# Nanobody design against an HdeA/HdeB family protein

Target, an HdeA/HdeB family protein from Rhodobacterales: MKFVTAAVFPALLAGAVMAQEAQLSKEEDCRYQAQVAAAVQKARLDGVREKKVAEAIARSKPDWPARYNNAIPIFAGAVYGMKKRELRKVDLGAQWMEMCLSGGQPPASE

Starting nanobody, numbered sequentially along the chain: QVQLVESGGGLVQAGDSLRLACAASGITFDTNWIGWFRQAPGKEREYIARIFVGLGNTYYADSVKGRYTISRDNAKNTAYLQMNSLKPEDTANYYCAAASIFTGGYSEDDYDYWGQGTQVTVSS

Predicted starting complex, target first:
């Protein structure tokens, strides 16, 4: 039998197609980045010092893939420079999600 | 003191490519947006593209999508605009600008610091 490849294709592959679709969408990527921003904001408002923020967030066992931990110091650099009064007035996770998804431009005629 | 300095402009023919650079100093580069804008003679300044330096998120205006690519090199504190398939309509003074992490967007008003511009002229 020439096992194509076809019987194995659909099925294997089932195989082949299902195995190849494990990439994050832009929406998922933006959502994870936004979750990191929100976690850093919460840590700052809870009184966590900047030097301890990555450790404090790690103790909460966040759901995001571990590579997003690299975003913690980036968001912390901005968040810990804001006044707490300003920080209490905004939702940085929601703000980042909107900026990350849309780029701030309306979709062209779609 | 914050400074943004554009370079790489010049005179080219339609169909050519150019790479512009935006060298930044005096900011924390990886917590900033770098945006590119252009202004053709007699027109208002137009948003082209932007990148969030720290995480690499990129965005493009529809007028340049597919032809321009924005990138950065954090070790050099420099952002780049690669412009391909240039048309005479791309003739303009090109500016880079910087905005902080939560204020960046497609509007000029979102950007706090501006370069002096570099001229790109595309002849047919």

All structures, and all gains or losses in binding, are computational estimates rather than measurements.

## Trial 1

Q: Is Phe102Tyr+Gly104Glu predicted to undermine the starting nanobody's binding?

A: Yes, severely. In CDR3, Tyr102 keeps much of phenylalanine's hydrophobic packing but loses target Phe75 and a backbone hydrogen bond to target Gln95. Binder Glu104 adds charge with little contact. Either swap could be responsible. The start remains the parent, the best design so far.

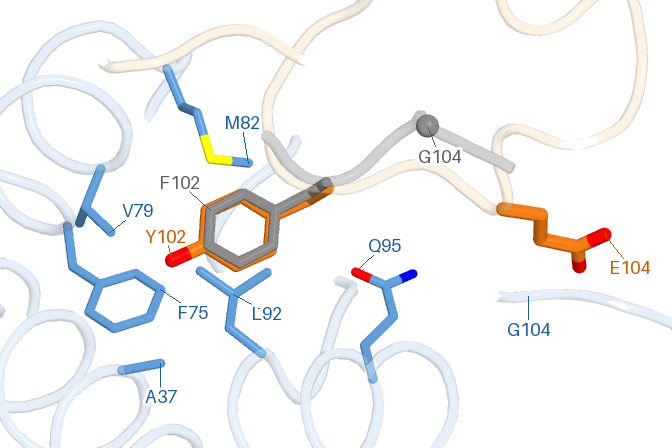
Phe102Tyr+Gly104Glu with target Phe75, Met82 and Gln95, showing old side chains in gray, new in orange and target residues in blue. Only one of the repeated predictions is pictured each time, with dashes for its possible hydrogen bonds; the text follows the consensus of the predictions, so the two can differ.

## Trial 2

Q: Does Arg50Tyr+Asn57His improve or worsen predicted binding?

A: It worsens it greatly. In the parent, these CDR2 residues hydrogen-bond to the target's Gly103 backbone and Gln33, respectively. Rings may fit those polar sites poorly, but the variant has no reliable pose to show it.

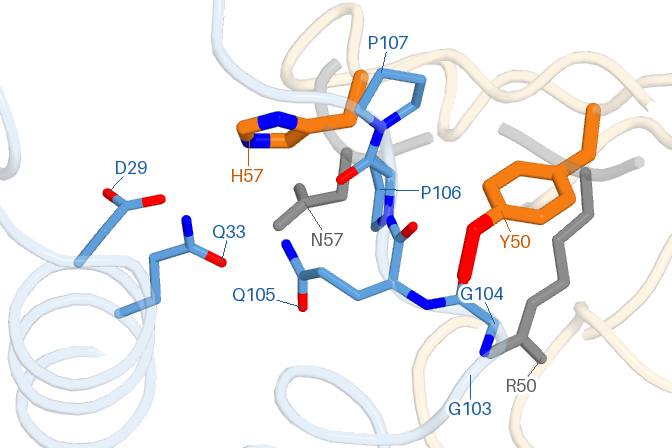
Arg50Tyr+Asn57His with target Gln33 and Gly103.

## Trial 3

Q: What happens to predicted binding with Tyr59Val?

A: It improves, and this becomes the parent. CDR2's Tyr59 lay against target Lys26, Cys100 and Gly103, hydrogen-bonding to the Cys100 backbone. Valine only grazes that stretch, but binder Arg50, Asn57 and Thr58 gain contacts with target Ser102, Cys100 and Lys26, respectively. The smaller side chain may let its neighbors settle closer.

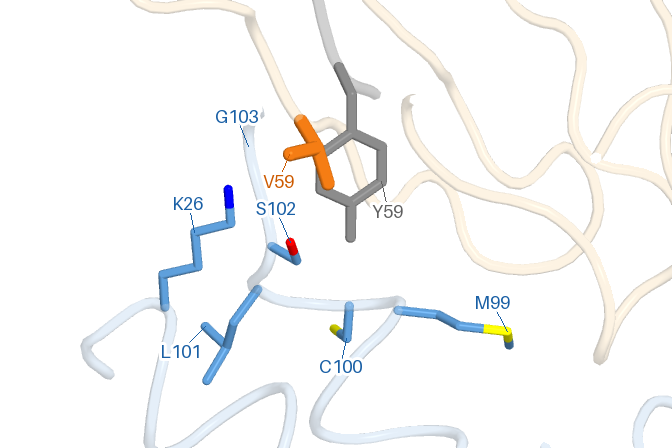
Tyr59Val with target Lys26, Cys100 and Gly103.

## Trial 4

Q: Should I expect Asn57Ser to boost binding?

A: No, expect a steep decline. Serine preserves the hydrogen bond to target Gln33 but loses asparagine's packing against target Cys100. The bond alone seems insufficient; the amide's reach and shape probably matter too.

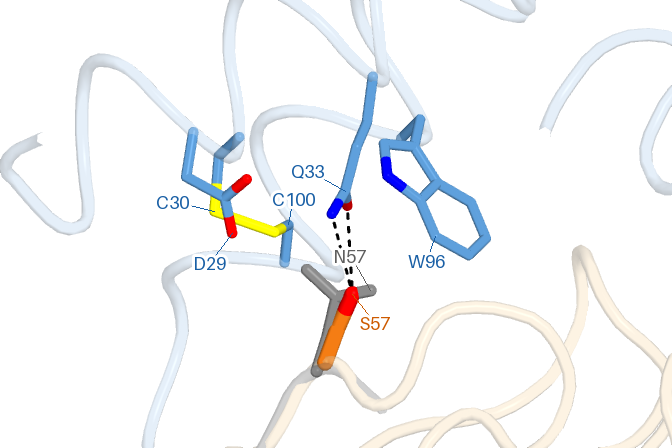
Asn57Ser with target Gln33 and Cys100.

## Trial 5

Q: Does Arg50Met+Phe52Leu undermine the parent's modelled binding?

A: Yes, badly. Methionine cannot replace arginine's hydrogen bonds to the target backbone at Met99 and Ser102. Leu52, also in CDR2, keeps target Trp96 but loses target Ile74, and the pose shifts. Either loss could matter.

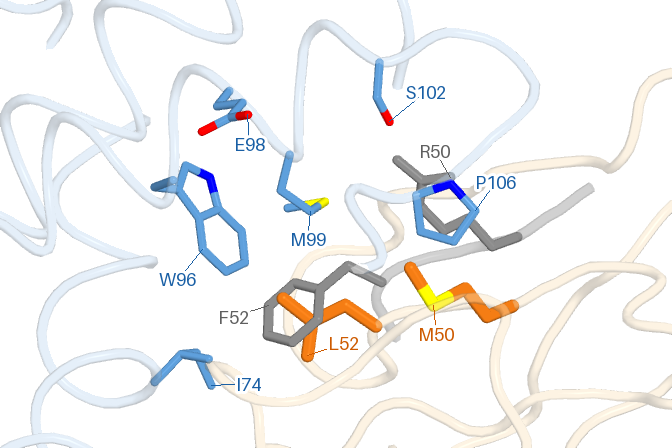
Arg50Met+Phe52Leu with target Ile74, Trp96, Met99 and Ser102.

## Trial 6

Q: Can you tell me whether Trp33Phe helps or hurts predicted binding?

A: It hurts considerably. CDR1's Trp33 rests on target Trp96 and Met99, whereas phenylalanine reaches only Met99. The pose shifts, and binder Arg50 loses its hydrogen bonds. The larger ring probably spans this hydrophobic patch better.

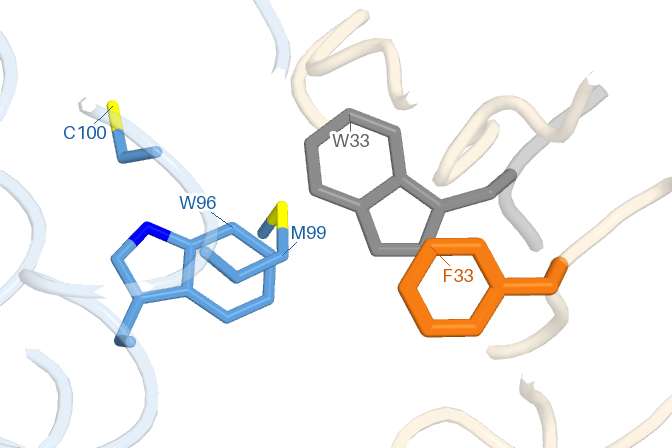
Trp33Phe with target Trp96 and Met99.

## Trial 7

Q: What happens to computed binding if we go with Phe102Met?

A: It gets weaker. In a shifted pose, methionine keeps target Leu92 and reaches Met82 and Val90, but gives up Phe75, Ala78, Trp96 and the backbone bond to Gln95. The new nonpolar contacts apparently do not repay that loss.

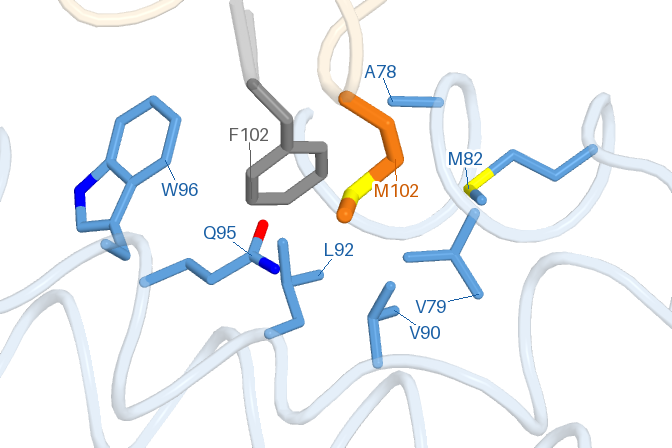
Phe102Met with target Met82, Val90, Leu92 and Trp96.

## Trial 8

Q: Should I expect a boost from Phe102His+Tyr106Met?

A: Yes, a boost is predicted, and both swaps enter the parent. His102 trades phenylalanine's contacts for target Met82 and Val90, much as methionine did, but also hydrogen-bonds to target Glu86. CDR3's Met106 makes no lasting contact, where tyrosine met target Ser102 and Gly104. As the pose shifts, binder Thr31 gains target Gly77 and Ala78, and binder Arg50 loses its bonds. Pairing histidine with an acid plausibly helps, though neither swap is tested alone.

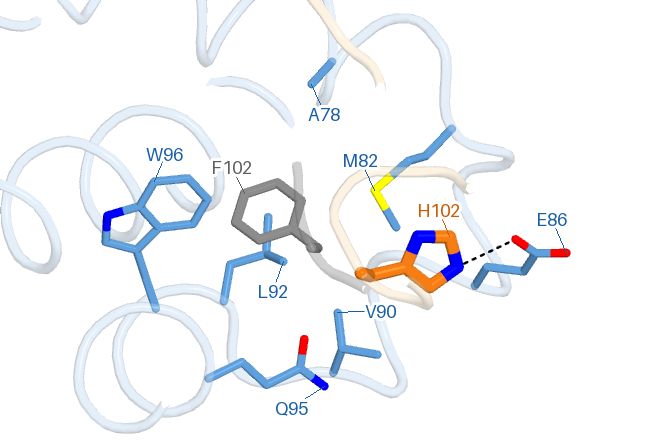
Phe102His with target Met82, Glu86 and Val90.

## Trial 9

Q: Is Gly56Asp+Asn57Asp predicted to undermine the parent?

A: Yes, heavily, and no dependable pose emerges. In the parent's CDR2, Gly56 skims target Gln105, while Asn57 bonds to target Gln33 and lies against Trp96 and Met99. Negative charge may be costly beside those nonpolar residues, as may losing glycine's flexibility.

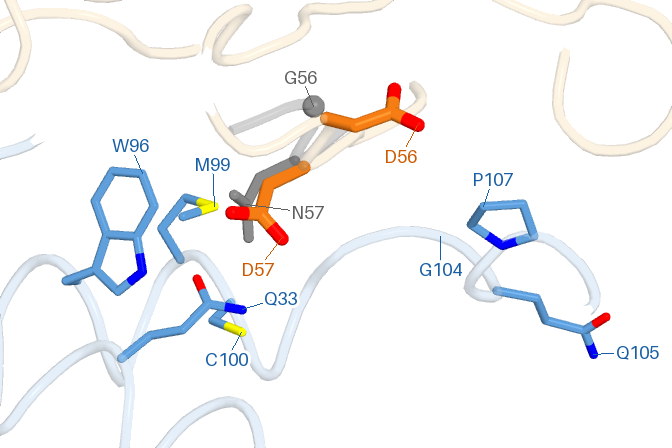
Gly56Asp+Asn57Asp with target Gln33, Trp96, Met99 and Gln105.

## Trial 10

Q: Does Asp30Phe improve or worsen modelled binding?

A: It worsens it sharply, leaving the pose uncertain. CDR1's Asp30 only brushes target Ile74, so its contacts do not explain the drop.

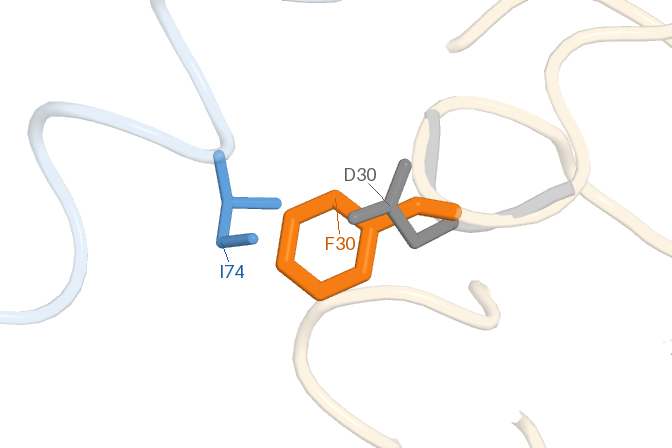
Asp30Phe laid onto the parent's pose, with target Ile74.

## Trial 11

Q: What happens to predicted binding with Thr31Phe+Leu55Tyr?

A: It falls steeply, with no trustworthy pose. CDR1's Thr31 sits against the target's small helical residues Gly77 and Ala78. CDR2's Leu55 nestles among target Ala71, Ile74, Phe75 and Trp96. A ring could crowd either site.

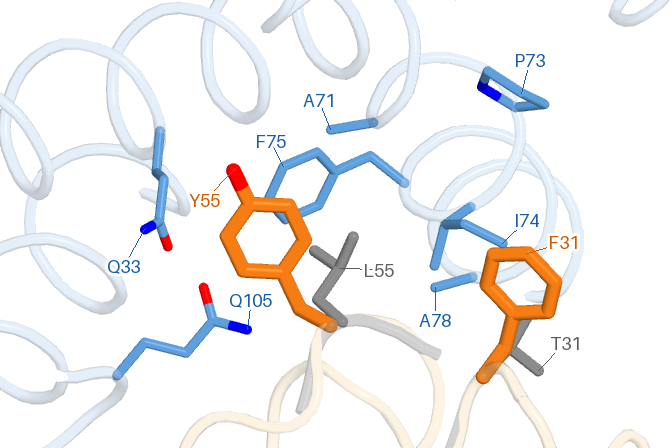
Thr31Phe+Leu55Tyr laid onto the parent's pose, with target Ala71, Ile74, Phe75 and Ala78.

## Trial 12

Q: Should I expect Asn57Lys+Ile101Val to boost binding?

A: No, expect a large decline. The nanobody adopts a different pose. Lys57 loses the bond to target Gln33 and meets Ile74 instead. CDR3's Ile101 covered target Phe75, Ala78, Leu92 and Trp96, while valine lands on Gln33, Ala71 and Ile74. The longer, charged lysine or the shorter valine could each unsettle the fit.

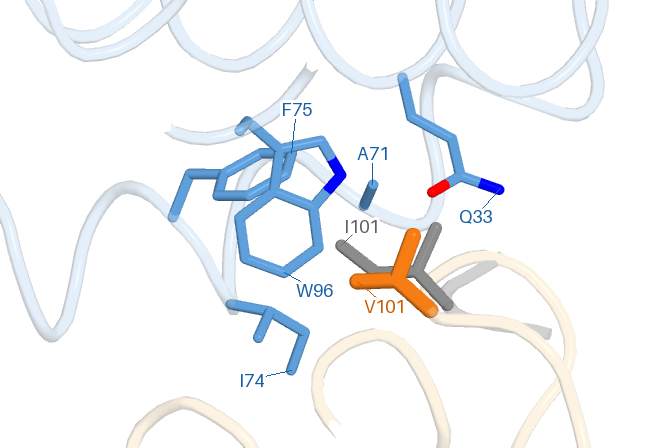
Ile101Val, with the old binder laid onto the new pose, beside target Gln33, Ala71 and Ile74.

## Trial 13

Q: Does Phe52Met undermine the parent's computed binding?

A: Yes, substantially. Methionine still touches target Ile74 and Trp96, but the pose shifts and binder Thr31 loses target Gly77 and Ala78. A flat, rigid ring may brace the interface better than an aliphatic chain, consistent with the earlier leucine variant.

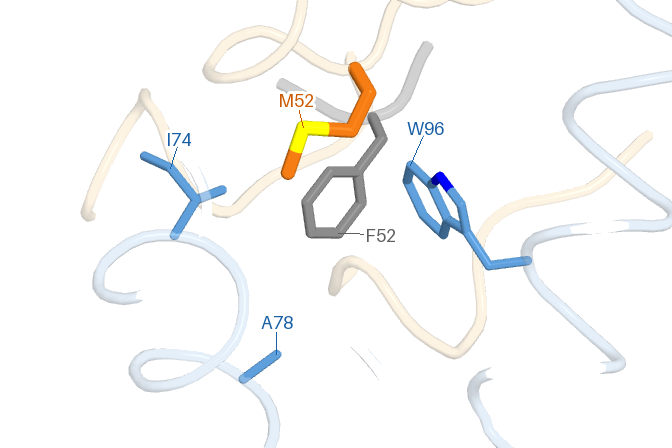
Phe52Met with target Ile74, Ala78 and Trp96.

## Trial 14

Q: Can you tell me whether Trp33Gln+His102Phe improves or worsens predicted binding?

A: It worsens it. Glutamine at binder position 33 loses tryptophan's hold on target Trp96 and Met99. Phe102 recovers its earlier packing and backbone bond but forfeits the bond to target Glu86. The restored ring may cushion the loss of tryptophan, though the effects cannot be separated.

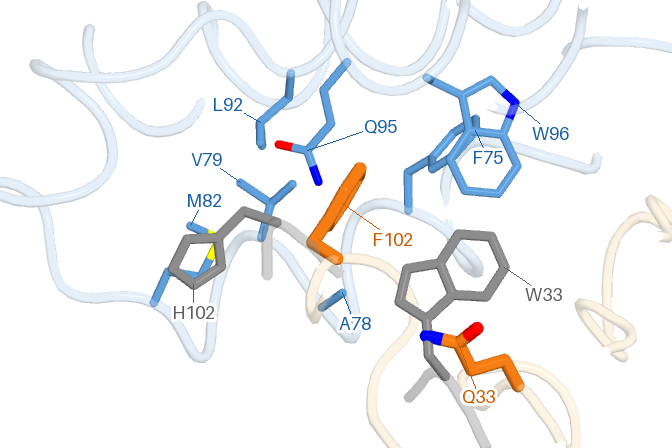
Trp33Gln+His102Phe with target Phe75, Leu92, Gln95 and Trp96.

## Trial 15

Q: What happens to modelled binding if we go with Leu55Asn?

A: It gets much weaker, and no convincing pose remains. Asparagine is close to leucine in size, but its polar amide probably suits the greasy patch of target Ala71, Ile74, Phe75 and Trp96 poorly.

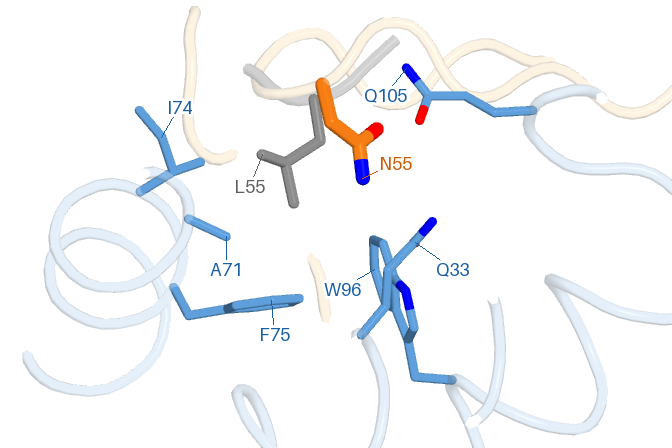
Leu55Asn laid onto the parent's pose, with target Ala71, Ile74, Phe75 and Trp96.

## Trial 16

Q: Should I expect a boost from Asp30Thr+Leu55Phe?

A: No, expect a sharp decline. Thr30, like aspartate, just grazes target Ile74, and Phe55 keeps leucine's partners. However, binder Trp33 loses target Trp96. Extra bulk at 55 may disturb that packing, or Asp30 may have a role its contacts do not reveal.

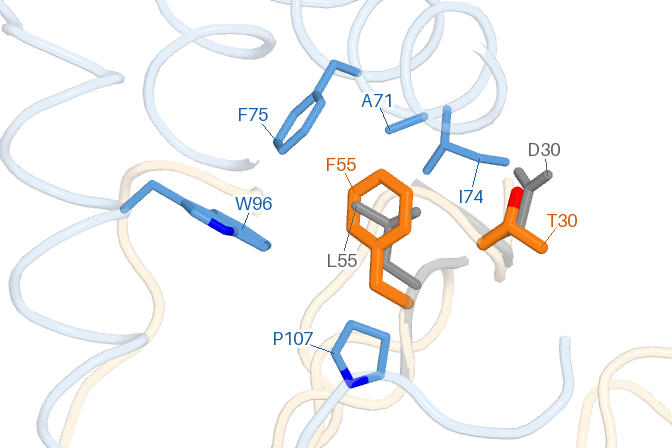
Asp30Thr+Leu55Phe with target Ala71, Ile74, Phe75 and Trp96.

## Trial 17

Q: Is Thr31Leu predicted to undermine the parent?

A: Yes, severely, leaving no credible pose. Threonine fits closely against target Gly77 and Ala78. Leucine, like phenylalanine earlier, is probably too bulky there, and it also lacks threonine's hydroxyl.

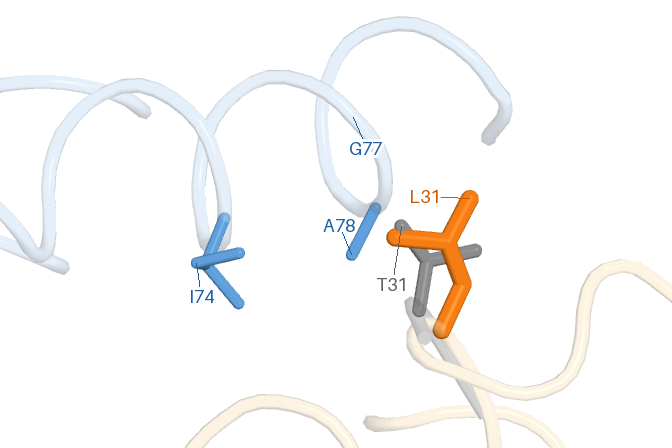
Thr31Leu with target Ile74, Gly77 and Ala78.

## The best design and what the target wants

The best design comes from trial 8 and carries Tyr59Val+Phe102His+Tyr106Met. It is predicted to bind far better than the start, with a confidently modelled interface.

Final sequence: QVQLVESGGGLVQAGDSLRLACAASGITFDTNWIGWFRQAPGKEREYIARIFVGLGNTVYADSVKGRYTISRDNAKNTAYLQMNSLKPEDTANYYCAAASIHTGGMSEDDYDYWGQGTQVTVSS

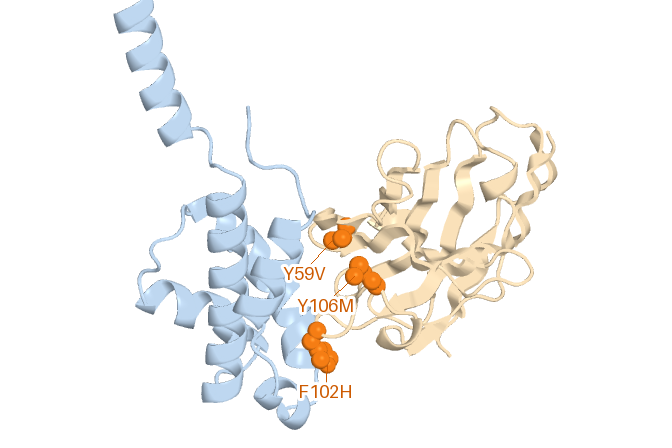
The final complex, with the target pale blue, the binder pale orange and side chains that differ from the start as orange spheres.

The predictions favor a closely fitted hydrophobic core around target Trp96. On the binder, that means large aromatic Trp33, rigid Phe52, and branched, nonpolar Leu55 and Ile101, though Ile101 is never varied alone. Around this core, they favor compact Thr31 against target Gly77 and Ala78, and small Val59 against target Met99.

The favored polar contacts join binder Asn57 to target Gln33, binder Thr58's backbone to that of target Gly104, and binder His102 to target Glu86. Histidine's advantage is seen only alongside Met106.

The predictions argue against bulk at binder position 31, smaller side chains at 33 or 57, losing the ring at 52, polarity at 55, and replacing Asp30 with phenylalanine. With less certainty, since those swaps come in pairs, they also disfavor rings at 55 and charge at 56 or 57.